User: How can a nanobody grip a site on a PqqD family protein from Parasphingorhabdus sp. where greasy and charged side chains mingle across helices, strands and loops?

The target sequence is: MQLSGSSKLMHSEDVIFSEIDGETILMDGDLEHYYGMEPVSTEIWKLMNAEISFDGLISQLVKIYEISAEQCKEDITPFLQKLYDRKMIVVAE

The starting nanobody is: QVQLQESGGGLVQAGGSLRLSCAASGNTFGVGNLGWYRQAPGKEREFVAAITYYGRTNYADSVKGRFTISRDNAKNTVYLQMNSLKPEDTAVYYCASLFLDYWGQGTQVTVSS

A model of the two together, with the target as the first chain:
Amino acid sequence: MQLSGSSKLMHSEDVIFSEIDGETILMDGDLEHYYGMEPVSTEIWKLMNAEISFDGLISQLVKIYEISAEQCKEDITPFLQKLYDRKMIVVAE
Amino acid sequence: QVQLQESGGGLVQAGGSLRLSCAASGNTFGVGNLGWYRQAPGKEREFVAAITYYGRTNYADSVKGRFTISRDNAKNTVYLQMNSLKPEDTAVYYCASLFLDYWGQGTQVTVSS
């Protein structure tokens, strides 16, 4: 996956997820293969409920968590890569 | 990177108990679910139990009612309480974050008859 600041991020239309007791759970086939997200990952997931640019995502997160844009990029890029590899998000230029 | 370190394995007689621990360290962002998997000699690795960040659990049918998974998020540690152990539970037990594809080195559990 190649990300630039203008890259557009959103949920894949094929992803199945639910919010149960305040927890976002991504489903991989049967319920026995689901993934629950910790709070920061959940916030990132929610920010992609509608299409958002990578710069837009970083801008929102740095306001909330009081970190530098560079640190934010370093922290979240591996997570976004995993979501993309698992076809849970799509990336468009 | 995340490092997962298992501990608590050993030799125990059938009917006994063991408690496994898995400590996650390093950059734990996005870890989410942690789970236990086991592999006996000559067999494929199989699912045992998993727990989400908020404590939702899932168990393989073969261990349901005997094993309990729990977690302490303040310590980034997950536990597997194994009761009523059987010789069939003999395996290397691995802690894993499947979402991030990180695995521990494994801890041996041996249940003698």

Advisor: It has to cover nonpolar surface while leaving partners for the polar groups it takes from water. All structures and binding effects here are computed, with none measured. Numbering runs sequentially along each chain, without an antibody scheme.

User: What does L98A in the nanobody's CDR3 do?

Advisor: It is predicted to strengthen binding. The starting design has no reliable pose, whereas Ala98 settles just within reach of target His33 and Arg86. Trimming leucine may let the loop approach, though there are no earlier contacts to compare. This becomes the best design so far.

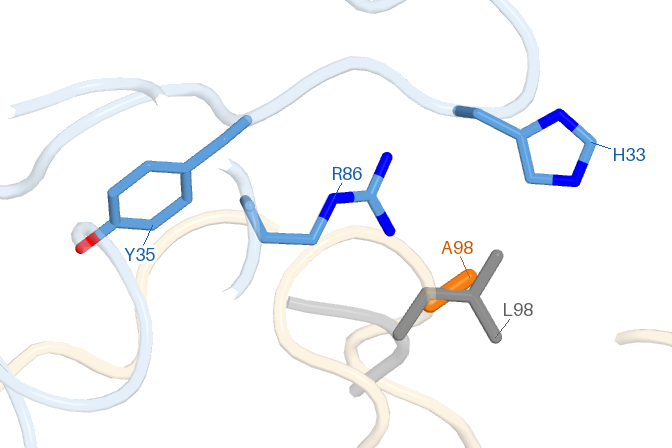
L98A is shown near target His33, Tyr35 and Arg86, with the old side chain gray, the new one orange and target residues blue. Each close-up shows one of several predicted models, with close polar atoms joined by dashes; the text follows the consensus of the predictions, so the two can differ.

User: And adding F29V in CDR1?

Advisor: Predicted binding strengthens greatly, and the replacement stays. Phe29 lies against target Val40, Ile44, Asp75, Ile76 and Phe79; valine keeps Val40 and Phe79. Some contacts elsewhere go, but binder Gly30 gains a backbone hydrogen bond to target Ser41, and binder Phe99 reaches Phe79. The smaller side chain probably lets both loops seat better.

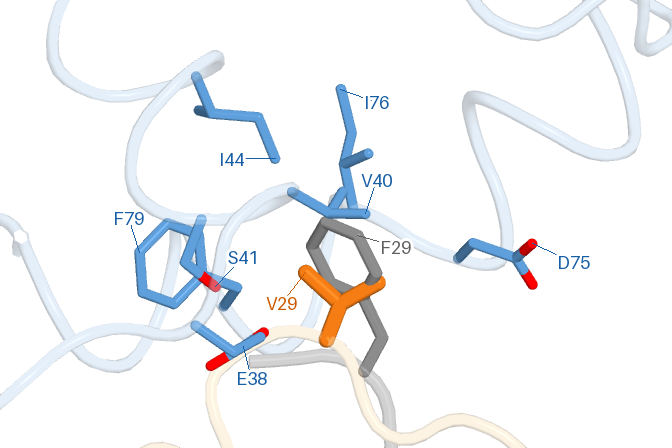
F29V is shown with target Val40, Ile44, Asp75, Ile76 and Phe79.

User: What about Y53D in CDR2?

Advisor: This is predicted to weaken binding sharply, so tyrosine stays. Its ring rests on target Glu38 and Pro39, and the variant has no dependable pose. Aspartate removes that broad surface and may also repel Glu38.

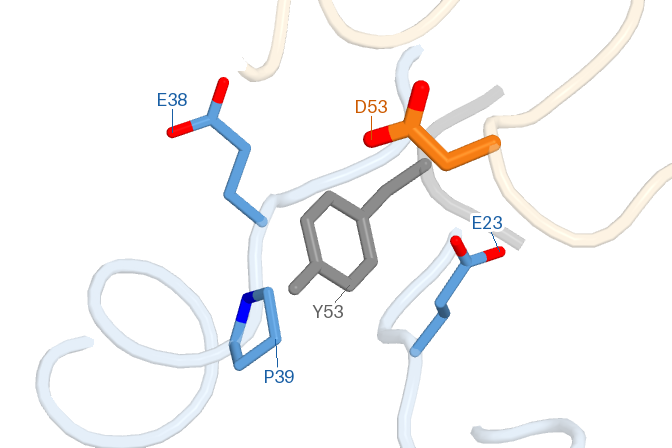
Y53D is shown with target Glu23, Glu38 and Pro39.

User: How does F99I in CDR3 fare?

Advisor: Modelled binding is far weaker, and it is dropped. Phe99 nestles among target Tyr35, Met37, Phe79, Lys82, Leu83, Arg86 and Met88. Isoleucine keeps the backbone hydrogen bond to Arg86 but lies along target Asp28, His33, Tyr34 and Tyr35. A shorter, branched side chain apparently cannot fill the ring's place.

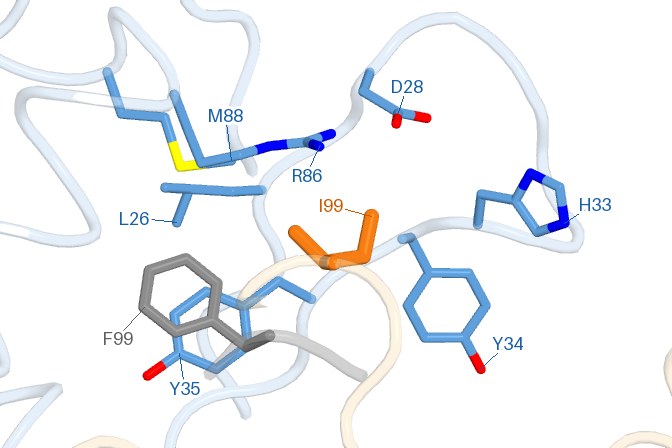
F99I is shown with target Asp28, His33, Tyr34, Tyr35 and Arg86.

User: Suppose Y53R comes with L100I in CDR3?

Advisor: The pair is predicted to weaken binding greatly and is discarded. Tyr53 covers target Glu38 and Pro39, while Leu100 touches target Lys82 and hydrogen-bonds to it through its backbone. The variant cannot be placed reliably, and either replacement could be responsible.

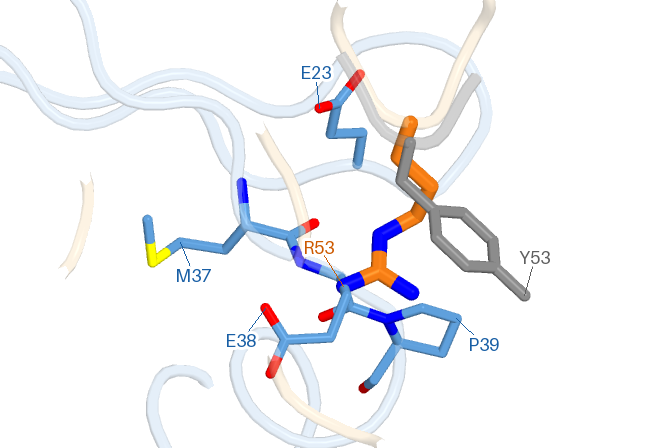
Y53R is shown near target Glu38 and Pro39, with the variant laid onto the earlier pose.

User: And L100E with D101N, both in CDR3?

Advisor: Expected binding weakens steeply, so neither is kept. Glu100 leaves target Lys82 to touch and hydrogen-bond with Tyr35. Asp101 only grazes target Lys82 and Arg86, and asparagine finds no steady partner. Binder Phe99 also loses target Phe79, suggesting a displaced loop.

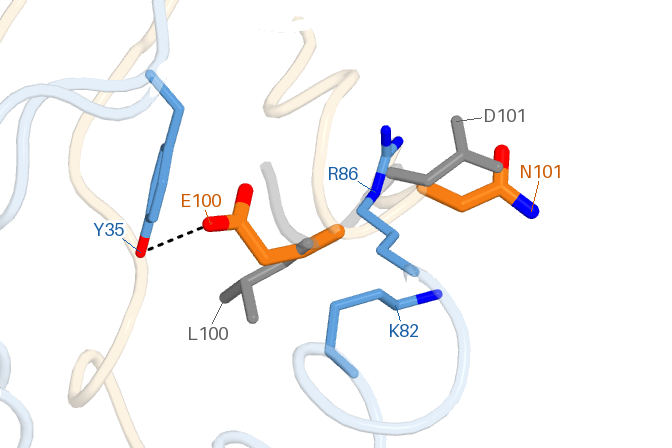
L100E and D101N are shown with target Tyr35, Lys82 and Arg86.

User: What happens with V31I and N33D in CDR1?

Advisor: Together they are predicted to strengthen binding, and both join the best design so far. Position 31 only brushes target Glu38 either way. Asp33 keeps asparagine's hydrogen bonds to the backbone of target Gly36 and now also presses against it, while binder Val29 gains target Asp75. A snugger fit may outweigh the like charge of nearby target Glu23, but this variant cannot divide the credit.

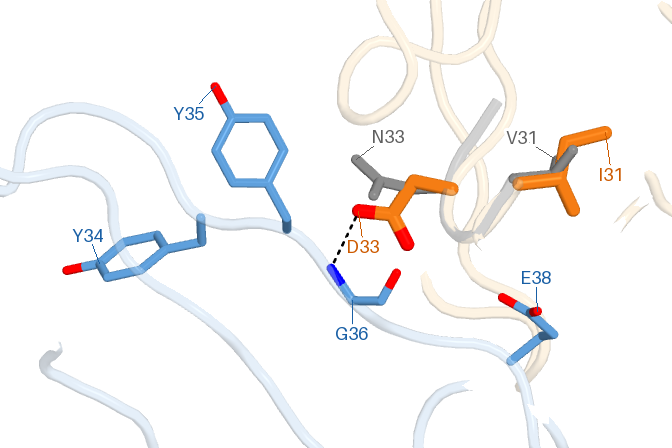
V31I and N33D are shown with target Tyr35, Gly36 and Glu38.

User: How about G32D in CDR1 with T52Y in CDR2?

Advisor: They weaken predicted binding severely and are set aside. Gly32 makes a backbone hydrogen bond to target Glu38, and Thr52 skims target Glu23. No convincing pose remains. Added bulk or another acid near these glutamates could explain it.

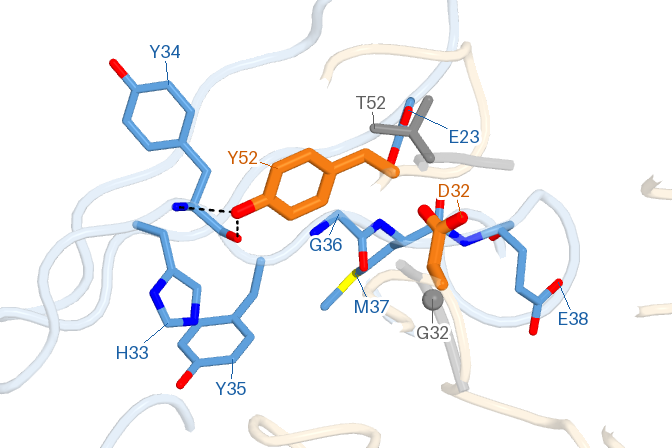
G32D and T52Y are shown with target Glu23, Gly36 and Glu38.

User: And V29W with G32N in CDR1?

Advisor: Binding is predicted to weaken greatly, so both are dropped. Val29 fits against target Val40, Asp75 and Phe79, and Gly32 bonds to Glu38, but the variant has no trustworthy pose. Tryptophan may be too large, or position 32 may need glycine's compactness and flexibility.

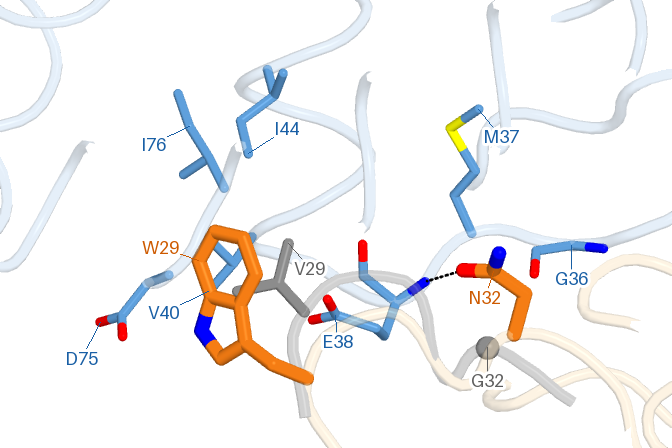
V29W and G32N are shown with target Glu38, Val40 and Asp75.

User: What does L100Q do in CDR3?

Advisor: It is expected to weaken binding heavily, and leucine stays. Leu100's backbone hydrogen bond to target Lys82 disappears, and glutamine makes no steady contact. Binder Asp101 gains a salt bridge to Lys82, but binder Asp33 loses its backbone pairing with target Gly36. Leucine may help position the loop.

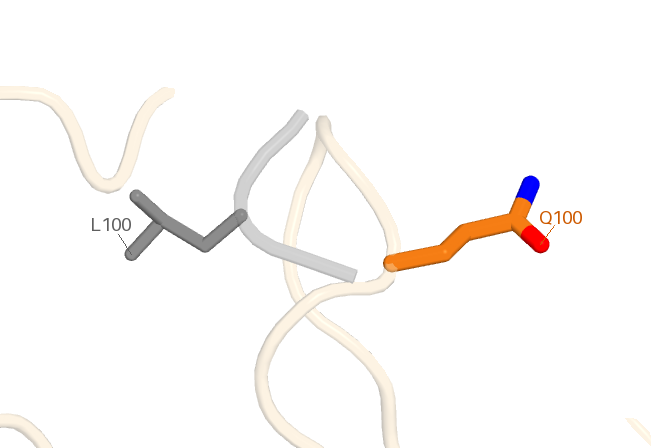
L100Q is shown with the old binder laid onto the new pose and no target residue close enough to draw.

User: What about G30N and I31S in CDR1?

Advisor: Computed binding becomes much weaker, and the pair is left out. Asn30 retains glycine's backbone bonds to target Glu38 and Ser41, and Ser31 goes beyond isoleucine's light touch to pair with the backbone of Met37 and Glu38. However, binder Gly32 loses its bond to Glu38, and Asp33 its backbone pairing with Gly36. The new bonds seem a poor trade.

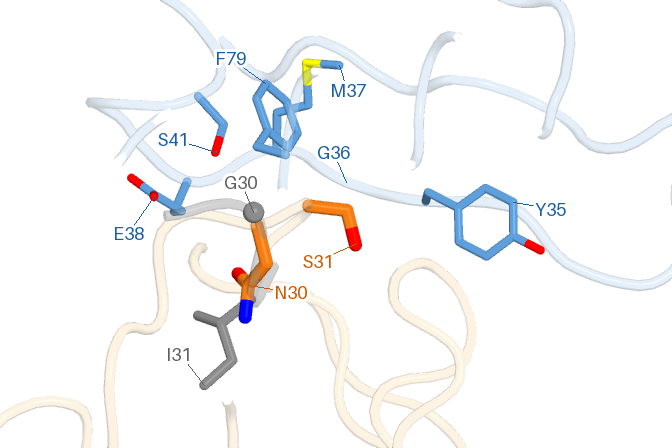
G30N and I31S are shown with target Met37, Glu38 and Ser41.

User: And V29P in that loop?

Advisor: Proline is predicted to weaken binding, so valine stays. It keeps target Val40 and Phe79, gives up Asp75 and reaches Ser41, Ile44 and Ile76. Its rigid ring may reshape the loop, since binder Asn27 loses a hydrogen bond to Asp75's backbone and Asp33 loses its backbone pairing with Gly36.

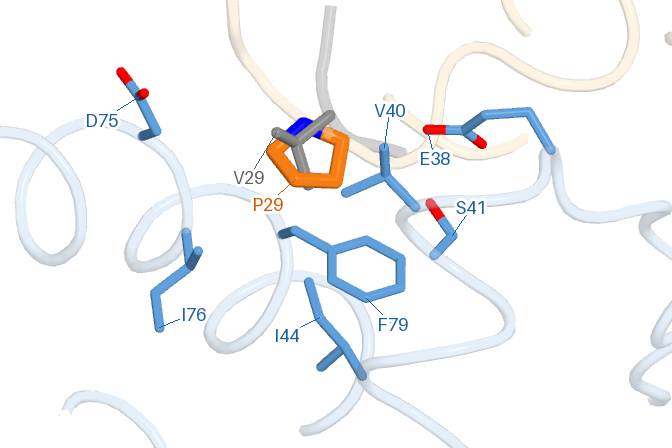
V29P is shown with target Val40, Ser41, Ile44, Ile76 and Phe79.

User: How does Y53R in CDR2 do alone?

Advisor: Predicted binding weakens drastically, and it is rejected. Without tyrosine against target Glu38 and Pro39, there is no reliable pose. Both charges fare badly here, which suggests that the ring matters more than complementing Glu38.

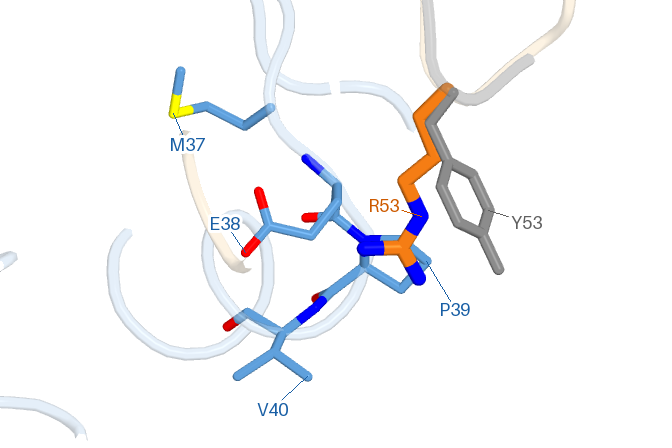
Y53R is shown near target Glu38, Pro39 and Val40, with the variant laid onto the earlier pose.

User: What about D101Y in CDR3?

Advisor: It is predicted to weaken binding greatly, so aspartate stays. Where Asp101 merely grazes target Lys82 and Arg86, tyrosine leans on Arg86 and hydrogen-bonds to it. Yet binder Gly32 and Asp33 lose backbone bonds to the target, and Ala98 leaves target Tyr35. The local gain may shift the whole nanobody.

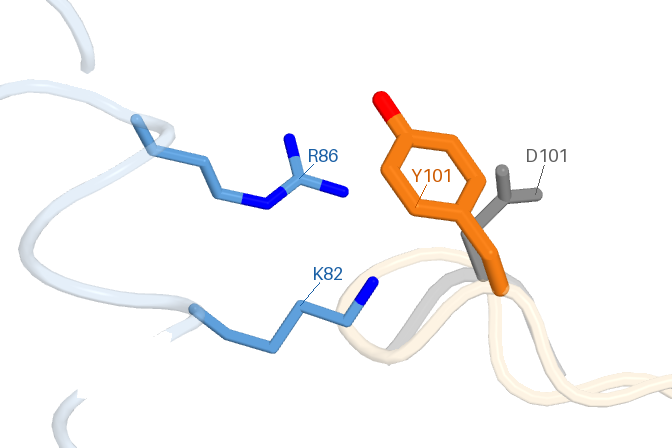
D101Y is shown with target Lys82 and Arg86.

User: And D33N in CDR1?

Advisor: The reversal weakens modelled binding and is not kept. Asn33 removes the like charge near target Glu23 and bonds to the backbone of Tyr34 and Gly36, but loses the backbone-to-backbone bond and rests on Tyr35 instead of Gly36. Aspartate therefore seems to contribute in its own right, while Ile31's share remains unknown.

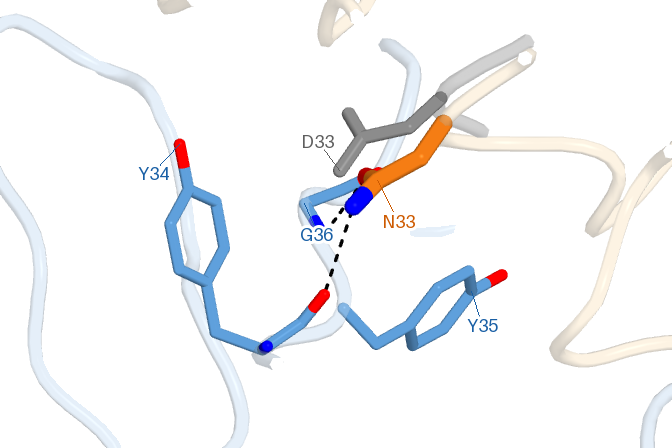
D33N is shown with target Tyr34, Tyr35 and Gly36.

User: What does V29F do in CDR1 now?

Advisor: Binding is predicted to weaken sharply, and valine stays. Phenylalanine adds target Ile44 and Ile76 to valine's partners, but binder Gly30 and Gly32 lose their backbone bonds to Ser41 and Glu38, respectively. The ring probably props the loop out of place.

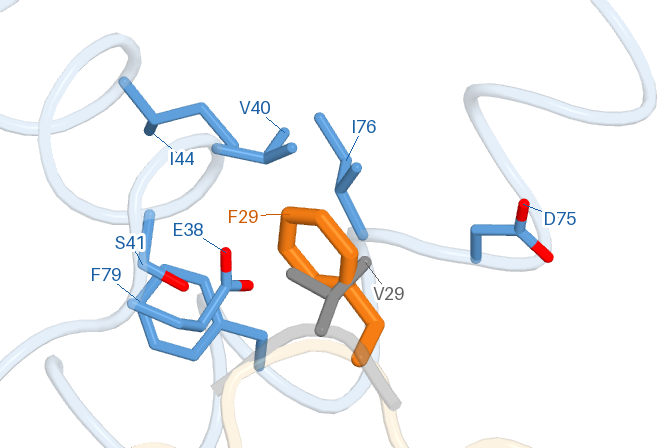
V29F is shown with target Val40, Ile44, Asp75, Ile76 and Phe79.

User: Which design is best overall, and what does this target want?

Advisor: The best carries F29V, V31I, N33D and L98A, with a confidently modelled interface and far stronger predicted binding than the start.

Its sequence is: QVQLQESGGGLVQAGGSLRLSCAASGNTVGIGDLGWYRQAPGKEREFVAAITYYGRTNYADSVKGRFTISRDNAKNTVYLQMNSLKPEDTAVYYCASAFLDYWGQGTQVTVSS

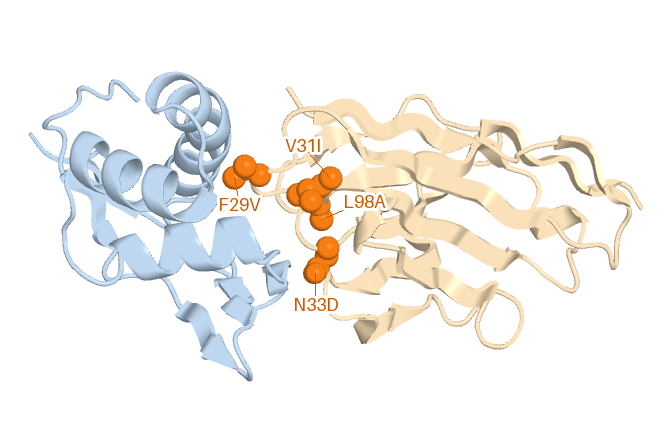
The final complex shows the target in pale blue, the binder in pale orange and the changed side chains as orange spheres.

The predictions favor a close-fitting CDR1: compact valine at binder position 29 against target Val40 and Phe79, glycines at 30 and 32 bonding to Glu38, and aspartate at 33 against Gly36. In CDR2, they favor Tyr53's ring over target Glu38 and Pro39, while Tyr54 and Arg56, never varied, meet target Glu23. In CDR3, they favor small Ala98 beside target Tyr35, aromatic Phe99 among Met37, Phe79, Leu83 and Met88, and Leu100 and Asp101 near Lys82.

They disfavor bulk or proline at 29, charge at 53, losing the ring at 99, polar side chains at 100, and extra contacts that cost CDR1 its backbone hydrogen bonds.